Researcher: The target is the helicase ATP-binding domain of human ATP-dependent RNA helicase DDX19A: MMLAEPPQNLIAQSQSGTGKTAAFVLAMLSRVEPSDRYPQCLCLSPTYELALQTGKVIEQMGKFYPELKLAYAVRGNKLERGQKISEQIVIGTPGTVLDWCSKLKFIDPKKIKVFVLDEADVMIATQGHQDQSIRIQRMLPRNCQMLLFSATFEDSVWKFAQKVVPDPNVI

The starting minibinder is: LSAEELREREIRRKADRLVARVRRLFLAQGHGYSPGFIDFPFKSARKWLIRLLRYVTEDNIREAAILILKTLGIPVTEENIQEVIRIIRGQ

Modelled complex:
């Protein structure tokens, strides 16, 4: 039998900075297959600006990968109806990513291998983001690796994290 | 072994040397715990290095060394850059 065991899900408390971002970008880059021209990793950020900042780190760390491309699922990035995306990594805000998965069908959520939710404490402070993130997670396959990062874990953040990340390794 | 198999074995060996060097540099800096940028097993870093090393050439080797050091949380000093380059070259 040659089936790989599913990778561990993670809930991590980490301060803001490049160290946290490098950790989850390593997880995505270690599992992405660039020759497969469809979305394989989703990364949720709470804001447009944080999505762009994280995307820059992914681009830098993946710059030596041939044909690796990022798609930015953020407001103002208009795709034509019926457009299929071939970018292997999608980063964006919960509302836009949910639309791309559900209404617009630019992303097949059953092909996603890694799901990252960054800044979970900031995420739940924004109206609608908690529900949208949970709806996205529910579309993902059972073998998808689920990673959640937050600077703080008050009760509301912890309850949200437990809905997003099943059977986590907590560090 | 085929030429491709020998190349792949050499890449894995270089990745293993880089991981071992990162561990030594991490310990030498007095970190008593894993920093947030190395929160998960070195297995993910090893996989990333194997993929990266396939595409390193002499034209980009210094840029690659700097990227490796930044990603793994090791100070970007000339000494560390040259150590990474030596490992990439198989020296």
């Amino acid at each position: 039998m040659m089936l790989a065991e599913p990778p561990q899900n993670l809930i991590a408390q980490s301060q803001s900075g490049t160290g946290k971002t490098a950790a989850f970008v390593l997880a995505m880059l270690s599992r992405v297959e660039p020759s497969d021209r469809y979305p394989q990793c989703l990364c949720l950020s709470p804001t447009y600006e944080l999505a762009l900042q994280t995307g820059k780190v992914i681009e830098q760390m993946g710059k030596f990968y041939p044909e690796l491309k990022l798609a930015y699922a953020v407001r103002g990035n208009k795709l034509e109806r019926g457009q299929k995306i071939s970018e292997q990594i999608v980063i964006g805000t919960p509302g836009t990513v949910l639309d791309w998965c559900s209404k617009l069908k630019f992303i097949d959520p059953k092909k996603i291998k890694v799901f990252v939710l960054d800044e979970a404490d900031v995420m739940i402070a924004t109206q609608g983001h908690q529900d949208q993130s949970i709806r996205i997670q529910r579309m993902l396959p059972r073998n998808c690796q689920m990673l959640l990062f937050s600077a703080t874990f008050e009760d509301s953040v912890w309850k949200f994290a437990q809905k997003v990340v099943p059977d986590p390794n907590v560090i | 072994l085929s030429a491709e198999e020998l190349r792949e074995r050499e890449i894995r060996r270089k990745a293993d040397r880089l991981v071992a060097r990162v561990r030594r540099l991490f310990l030498a800096q007095g970190h008593g715990y894993s920093p947030g940028f190395i929160d998960f097993p070195f297995k993910s870093a090893r996989k990333w290095l194997i993929r990266l090393l396939r595409y390193v050439t002499e034209d980009n080797i210094r840029e690659a060394a700097i990227l490796i050091l930044k990603t793994l949380g090791i100070p970007v000093t000339e000494e560390n850059i040259q150590e990474v380059i030596r490992i990439i070259r198989g020296q």

Modeller: Every structure and binding effect discussed here is computed, not measured.

Researcher: What do the binder substitutions R21Y in helix 1 and L52V in helix 2 do?

Modeller: Predicted binding is essentially unchanged, so the start remains the incumbent. Position 21 has no lasting target contact either way, and the shorter valine still meets target F64. The binder shifts, its F40 gaining contacts while its N60 and E63 lose some.

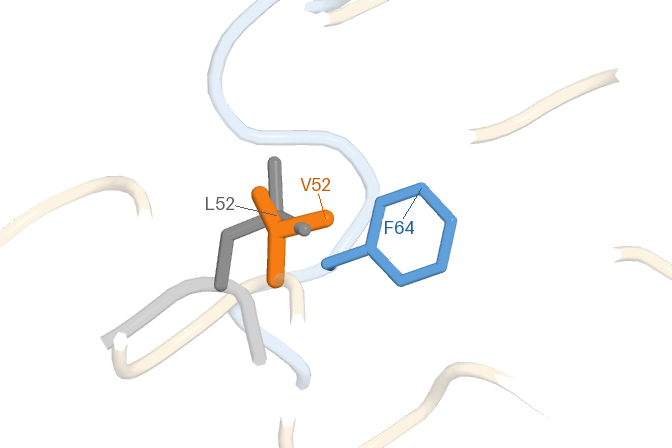
L52V beside target F64, with the old side chain gray, the new one orange and the target blue. Each close-up shows one of several predicted models, with close polar atoms joined by dashes; the description keeps to bonds found in a majority of the models.

Researcher: What about N60F in a loop and L67T in helix 3?

Modeller: Predicted affinity decreases. Leucine spans target M61, K63 and F64, whereas the small, polar threonine reaches only F64, which the new phenylalanine merely grazes. Thinner hydrophobic cover may be the cost.

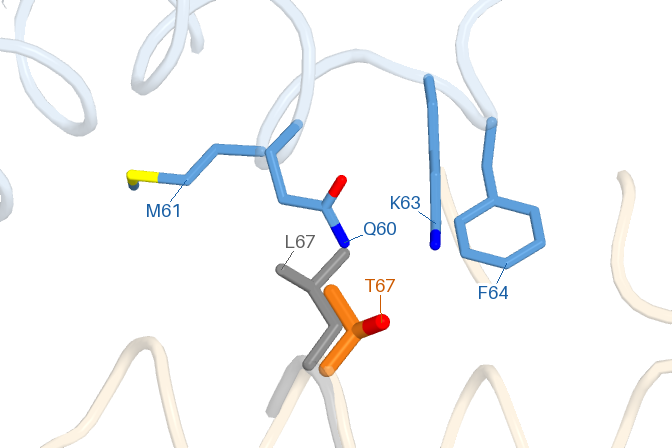
L67T with target M61, K63 and F64.

Researcher: And R51K with Y55H, in helix 2?

Modeller: Predicted binding is stronger, and this variant becomes the incumbent. Lysine keeps arginine's hydrogen bonds to the target backbone at L29 and V32 and adds S30. Histidine retains target P66 but gives up F64. The added bond may help, though neither substitution is isolated.

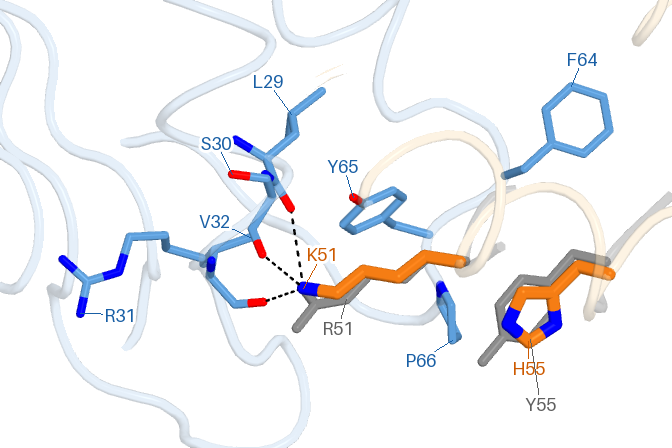
R51K and Y55H with target L29, S30, V32, F64 and P66.

Researcher: How do G36Q, F40L and S44T, also in helix 2, fare?

Modeller: They make a poorer predicted binder. Glutamine reaches target A22 and threonine stays against L26, but leucine loses the ring's contacts with target L10 and L147. It may be too small to reach those strand residues.

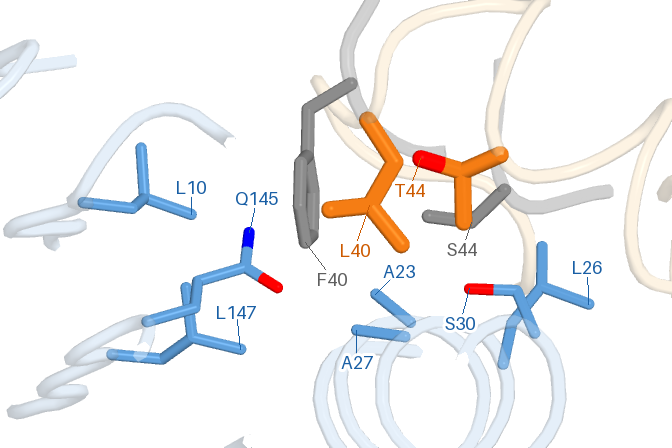
F40L and S44T with target L10, A23, L26 and L147.

Researcher: What of F37L in helix 2, with T71M and L72Y in helix 3?

Modeller: Predicted binding is probably weaker. Methionine and tyrosine both settle against target L26, while leucine keeps target I171 but loses A23. The helix 3 gains may not offset losing the ring at 37.

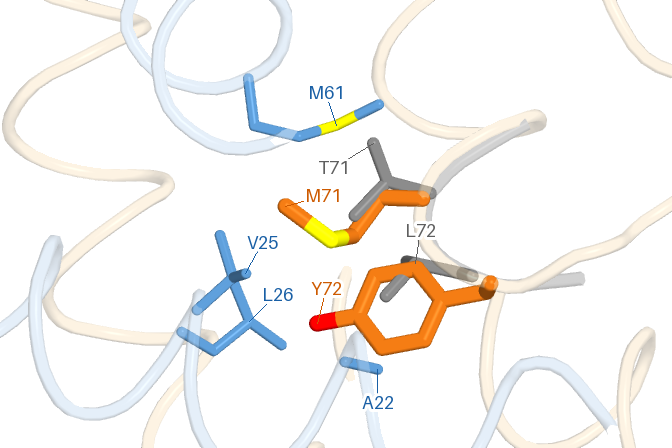
T71M and L72Y with target A22, L26 and M61.

Researcher: And W48L with T71Y?

Modeller: Predicted affinity decreases sharply. The variant cannot be placed reliably, so its contacts are unknown. The incumbent's tryptophan, in helix 2, lies against target L26, L29 and Y65 and hydrogen-bonds to the M61 backbone. Leucine's side chain cannot make that bond, and tyrosine might also crowd target M61.

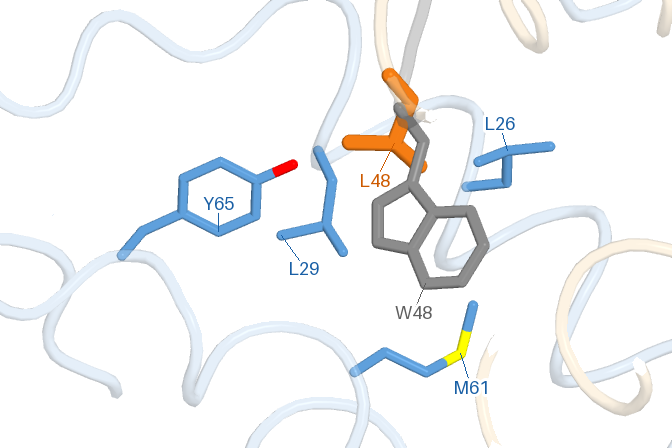
W48L with target L26, L29, M61 and Y65.

Researcher: What happens with S44L and H55F?

Modeller: They are predicted to diminish binding greatly. Leucine adds target A27 and S30 to serine's L26 contact, and phenylalanine adds F64, but binder F40 loses target L10 and binder K51 loses its bond to target S30. Leucine may displace its neighbours, though the contacts hardly explain so large a drop.

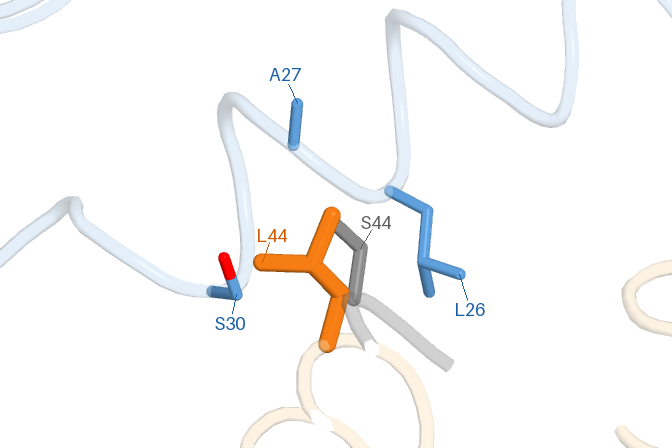
S44L with target L26, A27 and S30.

Researcher: And F40S with T71M?

Modeller: Predicted binding is far weaker. Serine abandons the ring's hydrophobic patch of target L10, A23, A27 and L147, while methionine meets target M61 as threonine does. The vacated patch is the likelier cause.

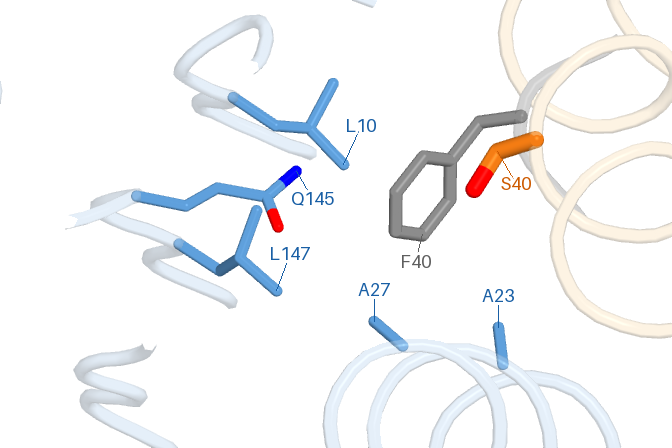
F40S with target L10, A23, A27 and L147.

Researcher: How about L52Y and T71L?

Modeller: This is a much poorer predicted binder. The positions keep their respective target partners, F64 and M61, but the binder sits differently. Added bulk may force that move, though the contacts leave this open.

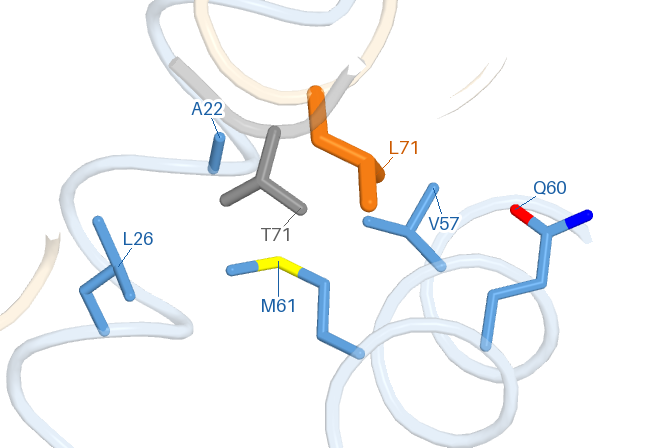
T71L with target L26 and M61.

Researcher: What do S44N, A45F and K51R do in helix 2?

Modeller: Predicted affinity increases, and all three carry forward. Asparagine extends from target L26 to A27 and hydrogen-bonds to S30, while phenylalanine rests against target L26, which alanine only brushes. Arginine keeps the backbone bond to target V32 but drops those to L29 and S30, so the gain plausibly comes from fuller packing at 44 and 45.

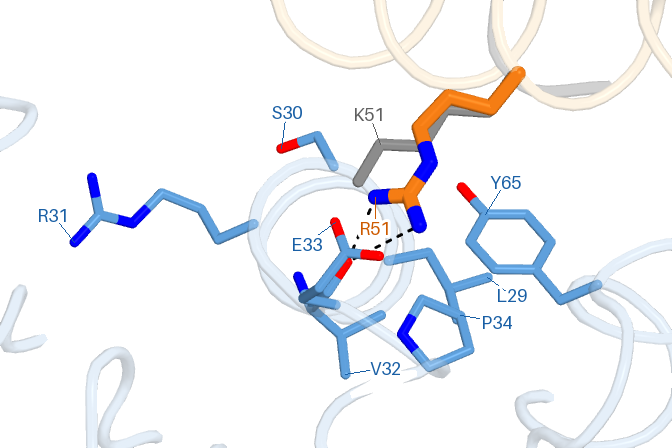
K51R with target L29, S30, V32 and Y65.

Researcher: And P41T with H55Y?

Modeller: They are predicted to boost binding greatly, giving a new incumbent. The positions still meet target A23 and P66, respectively, but binder Y33 gains packing against target G19, and binder F37 against target A23. Removing proline, which constrains the backbone, may let helix 2 settle better, although tyrosine could contribute too.

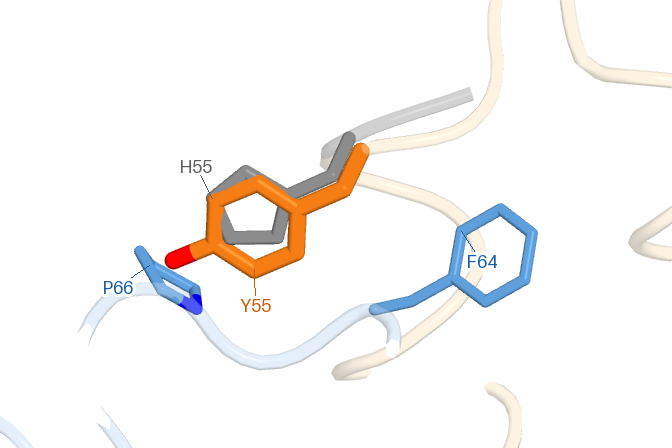
H55Y with target F64 and P66.

Researcher: What about Y33E, in a loop, with N44L?

Modeller: Predicted binding is weaker. Glutamate trades tyrosine's packing and backbone bond at target G19 for hydrogen bonds to target S14 and S16. Leucine loses target S30, and binder F40 loses target A27 and L147, again suggesting that leucine at 44 disturbs its neighbour.

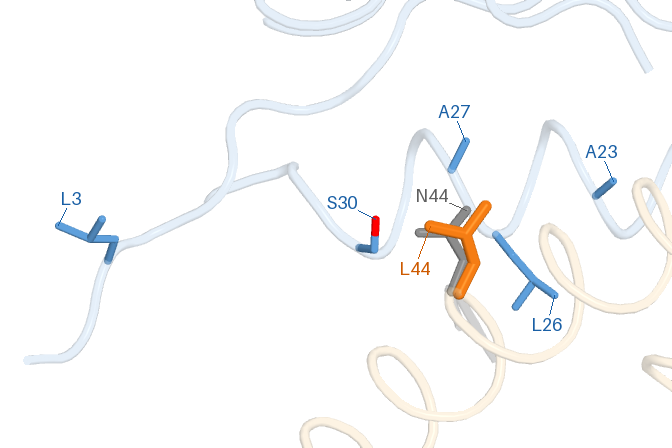
N44L with target L26, A27 and S30.

Researcher: And N44V with Y55W?

Modeller: Predicted affinity holds about level, and the incumbent stays. Valine keeps target L26 and A27 without bonding to S30, and the broader tryptophan covers target Y65 as well as P66. Asparagine's bond seems dispensable, or is compensated here.

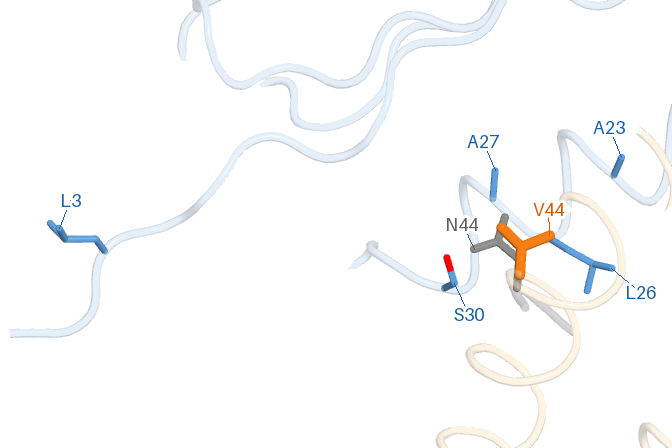
N44V with target L26, A27 and S30.

Researcher: How do F40S, R51V and Y55F fare?

Modeller: Predicted affinity decreases. Serine only skims target L10, and valine keeps target Y65 but cannot bond to the V32 backbone. Phenylalanine at 55 preserves the contact with target P66, so the other two substitutions seem likelier causes.

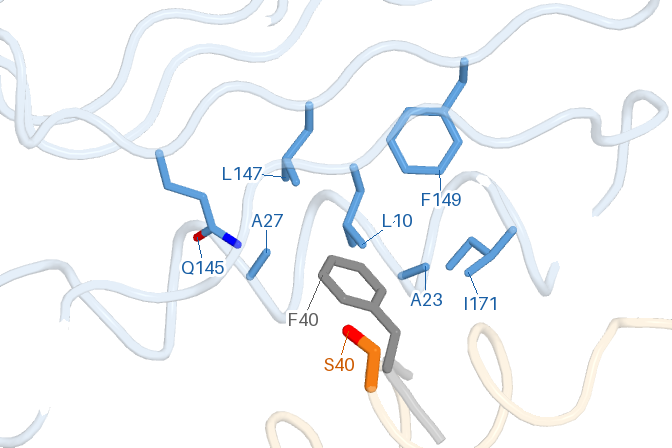
F40S with target L10, A23, A27 and L147.

Researcher: What of Y33Q, N60I and T71W?

Modeller: The variant is a poorer predicted binder. Glutamine loses target G19, while isoleucine keeps F64. Tryptophan leaves target L26 for V57 and Q60 and stays on M61, against which binder W48 no longer packs. The two bulky rings may compete for space.

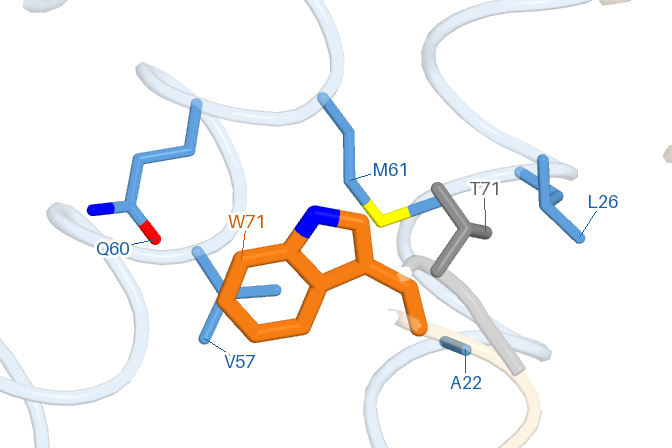
T71W with target L26, V57, Q60 and M61.

Researcher: And F40V, W48M and Y55F?

Modeller: These are predicted to diminish binding. Valine scarcely reaches target L10, and methionine keeps target L26 and Y65 but loses L29 and M61, backbone bond included. Position 55 still meets target P66. Shrinking the aromatics at 40 and 48 probably leaves their sites underfilled.

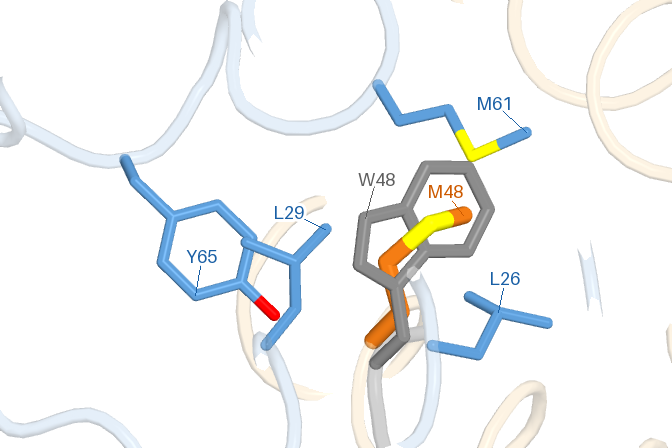
W48M with target L26, L29, M61 and Y65.

Researcher: What happens with N44V, R51K and Y55H?

Modeller: Predicted binding is much the same, so nothing carries forward. Valine loses target S30, lysine picks up its backbone, and histidine keeps target P66. The earlier advantage of lysine with histidine may depend on the surrounding residues.

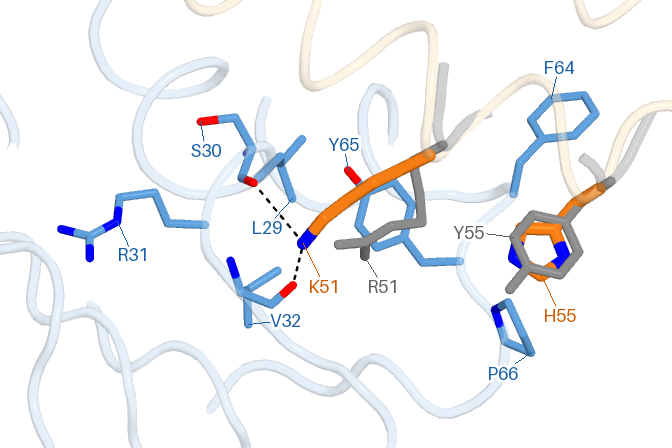
R51K and Y55H with target S30, V32, Y65 and P66.

Researcher: And F37I with F40W?

Modeller: Predicted binding is weaker. Tryptophan keeps phenylalanine's partners and adds target F149, but isoleucine loses target G19 and A23, retaining only I171. New salt bridges elsewhere do not make up the difference. The loss at 37 or excess bulk at 40 could be responsible.

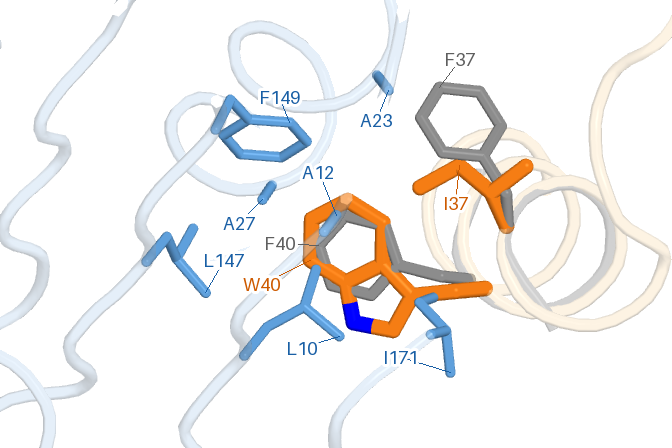
F40W and F37I with target L10, A23, F149 and I171.

Researcher: Which design is best overall?

Modeller: The incumbent formed by P41T and H55Y, a far better predicted binder than the start. With positions 51 and 55 back at their starting residues, its net substitutions are P41T, S44N and A45F: LSAEELREREIRRKADRLVARVRRLFLAQGHGYSPGFIDFTFKNFRKWLIRLLRYVTEDNIREAAILILKTLGIPVTEENIQEVIRIIRGQ

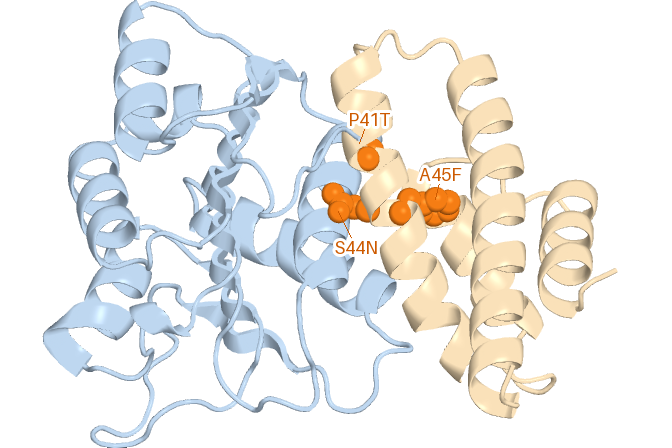
The final complex, with the target pale blue, the binder pale orange and side chains that differ from the start as orange spheres.

Researcher: What does this target want from a binder?

Modeller: The predictions favor an aromatic face on helix 2: F40 against target L10, A23, A27 and L147; W48 against target L26, L29 and Y65, bonded to the M61 backbone; F37 across target G19, A23 and I171; and F45 on target L26. Around these, they favor binder Y33 at target G19, leucines at binder 52 and 67 beside target F64, and threonine over proline at binder 41.

There is more latitude at binder 44, where compact asparagine or valine fits; at 51, where arginine or lysine can bond to the target backbone; and at 55, where several rings can cover target P66. The predictions disfavor shrinking binder 37, 40, 48 or 67, placing leucine at 44, or enlarging T71. Because the substitutions come in groups, each of these preferences is an inference.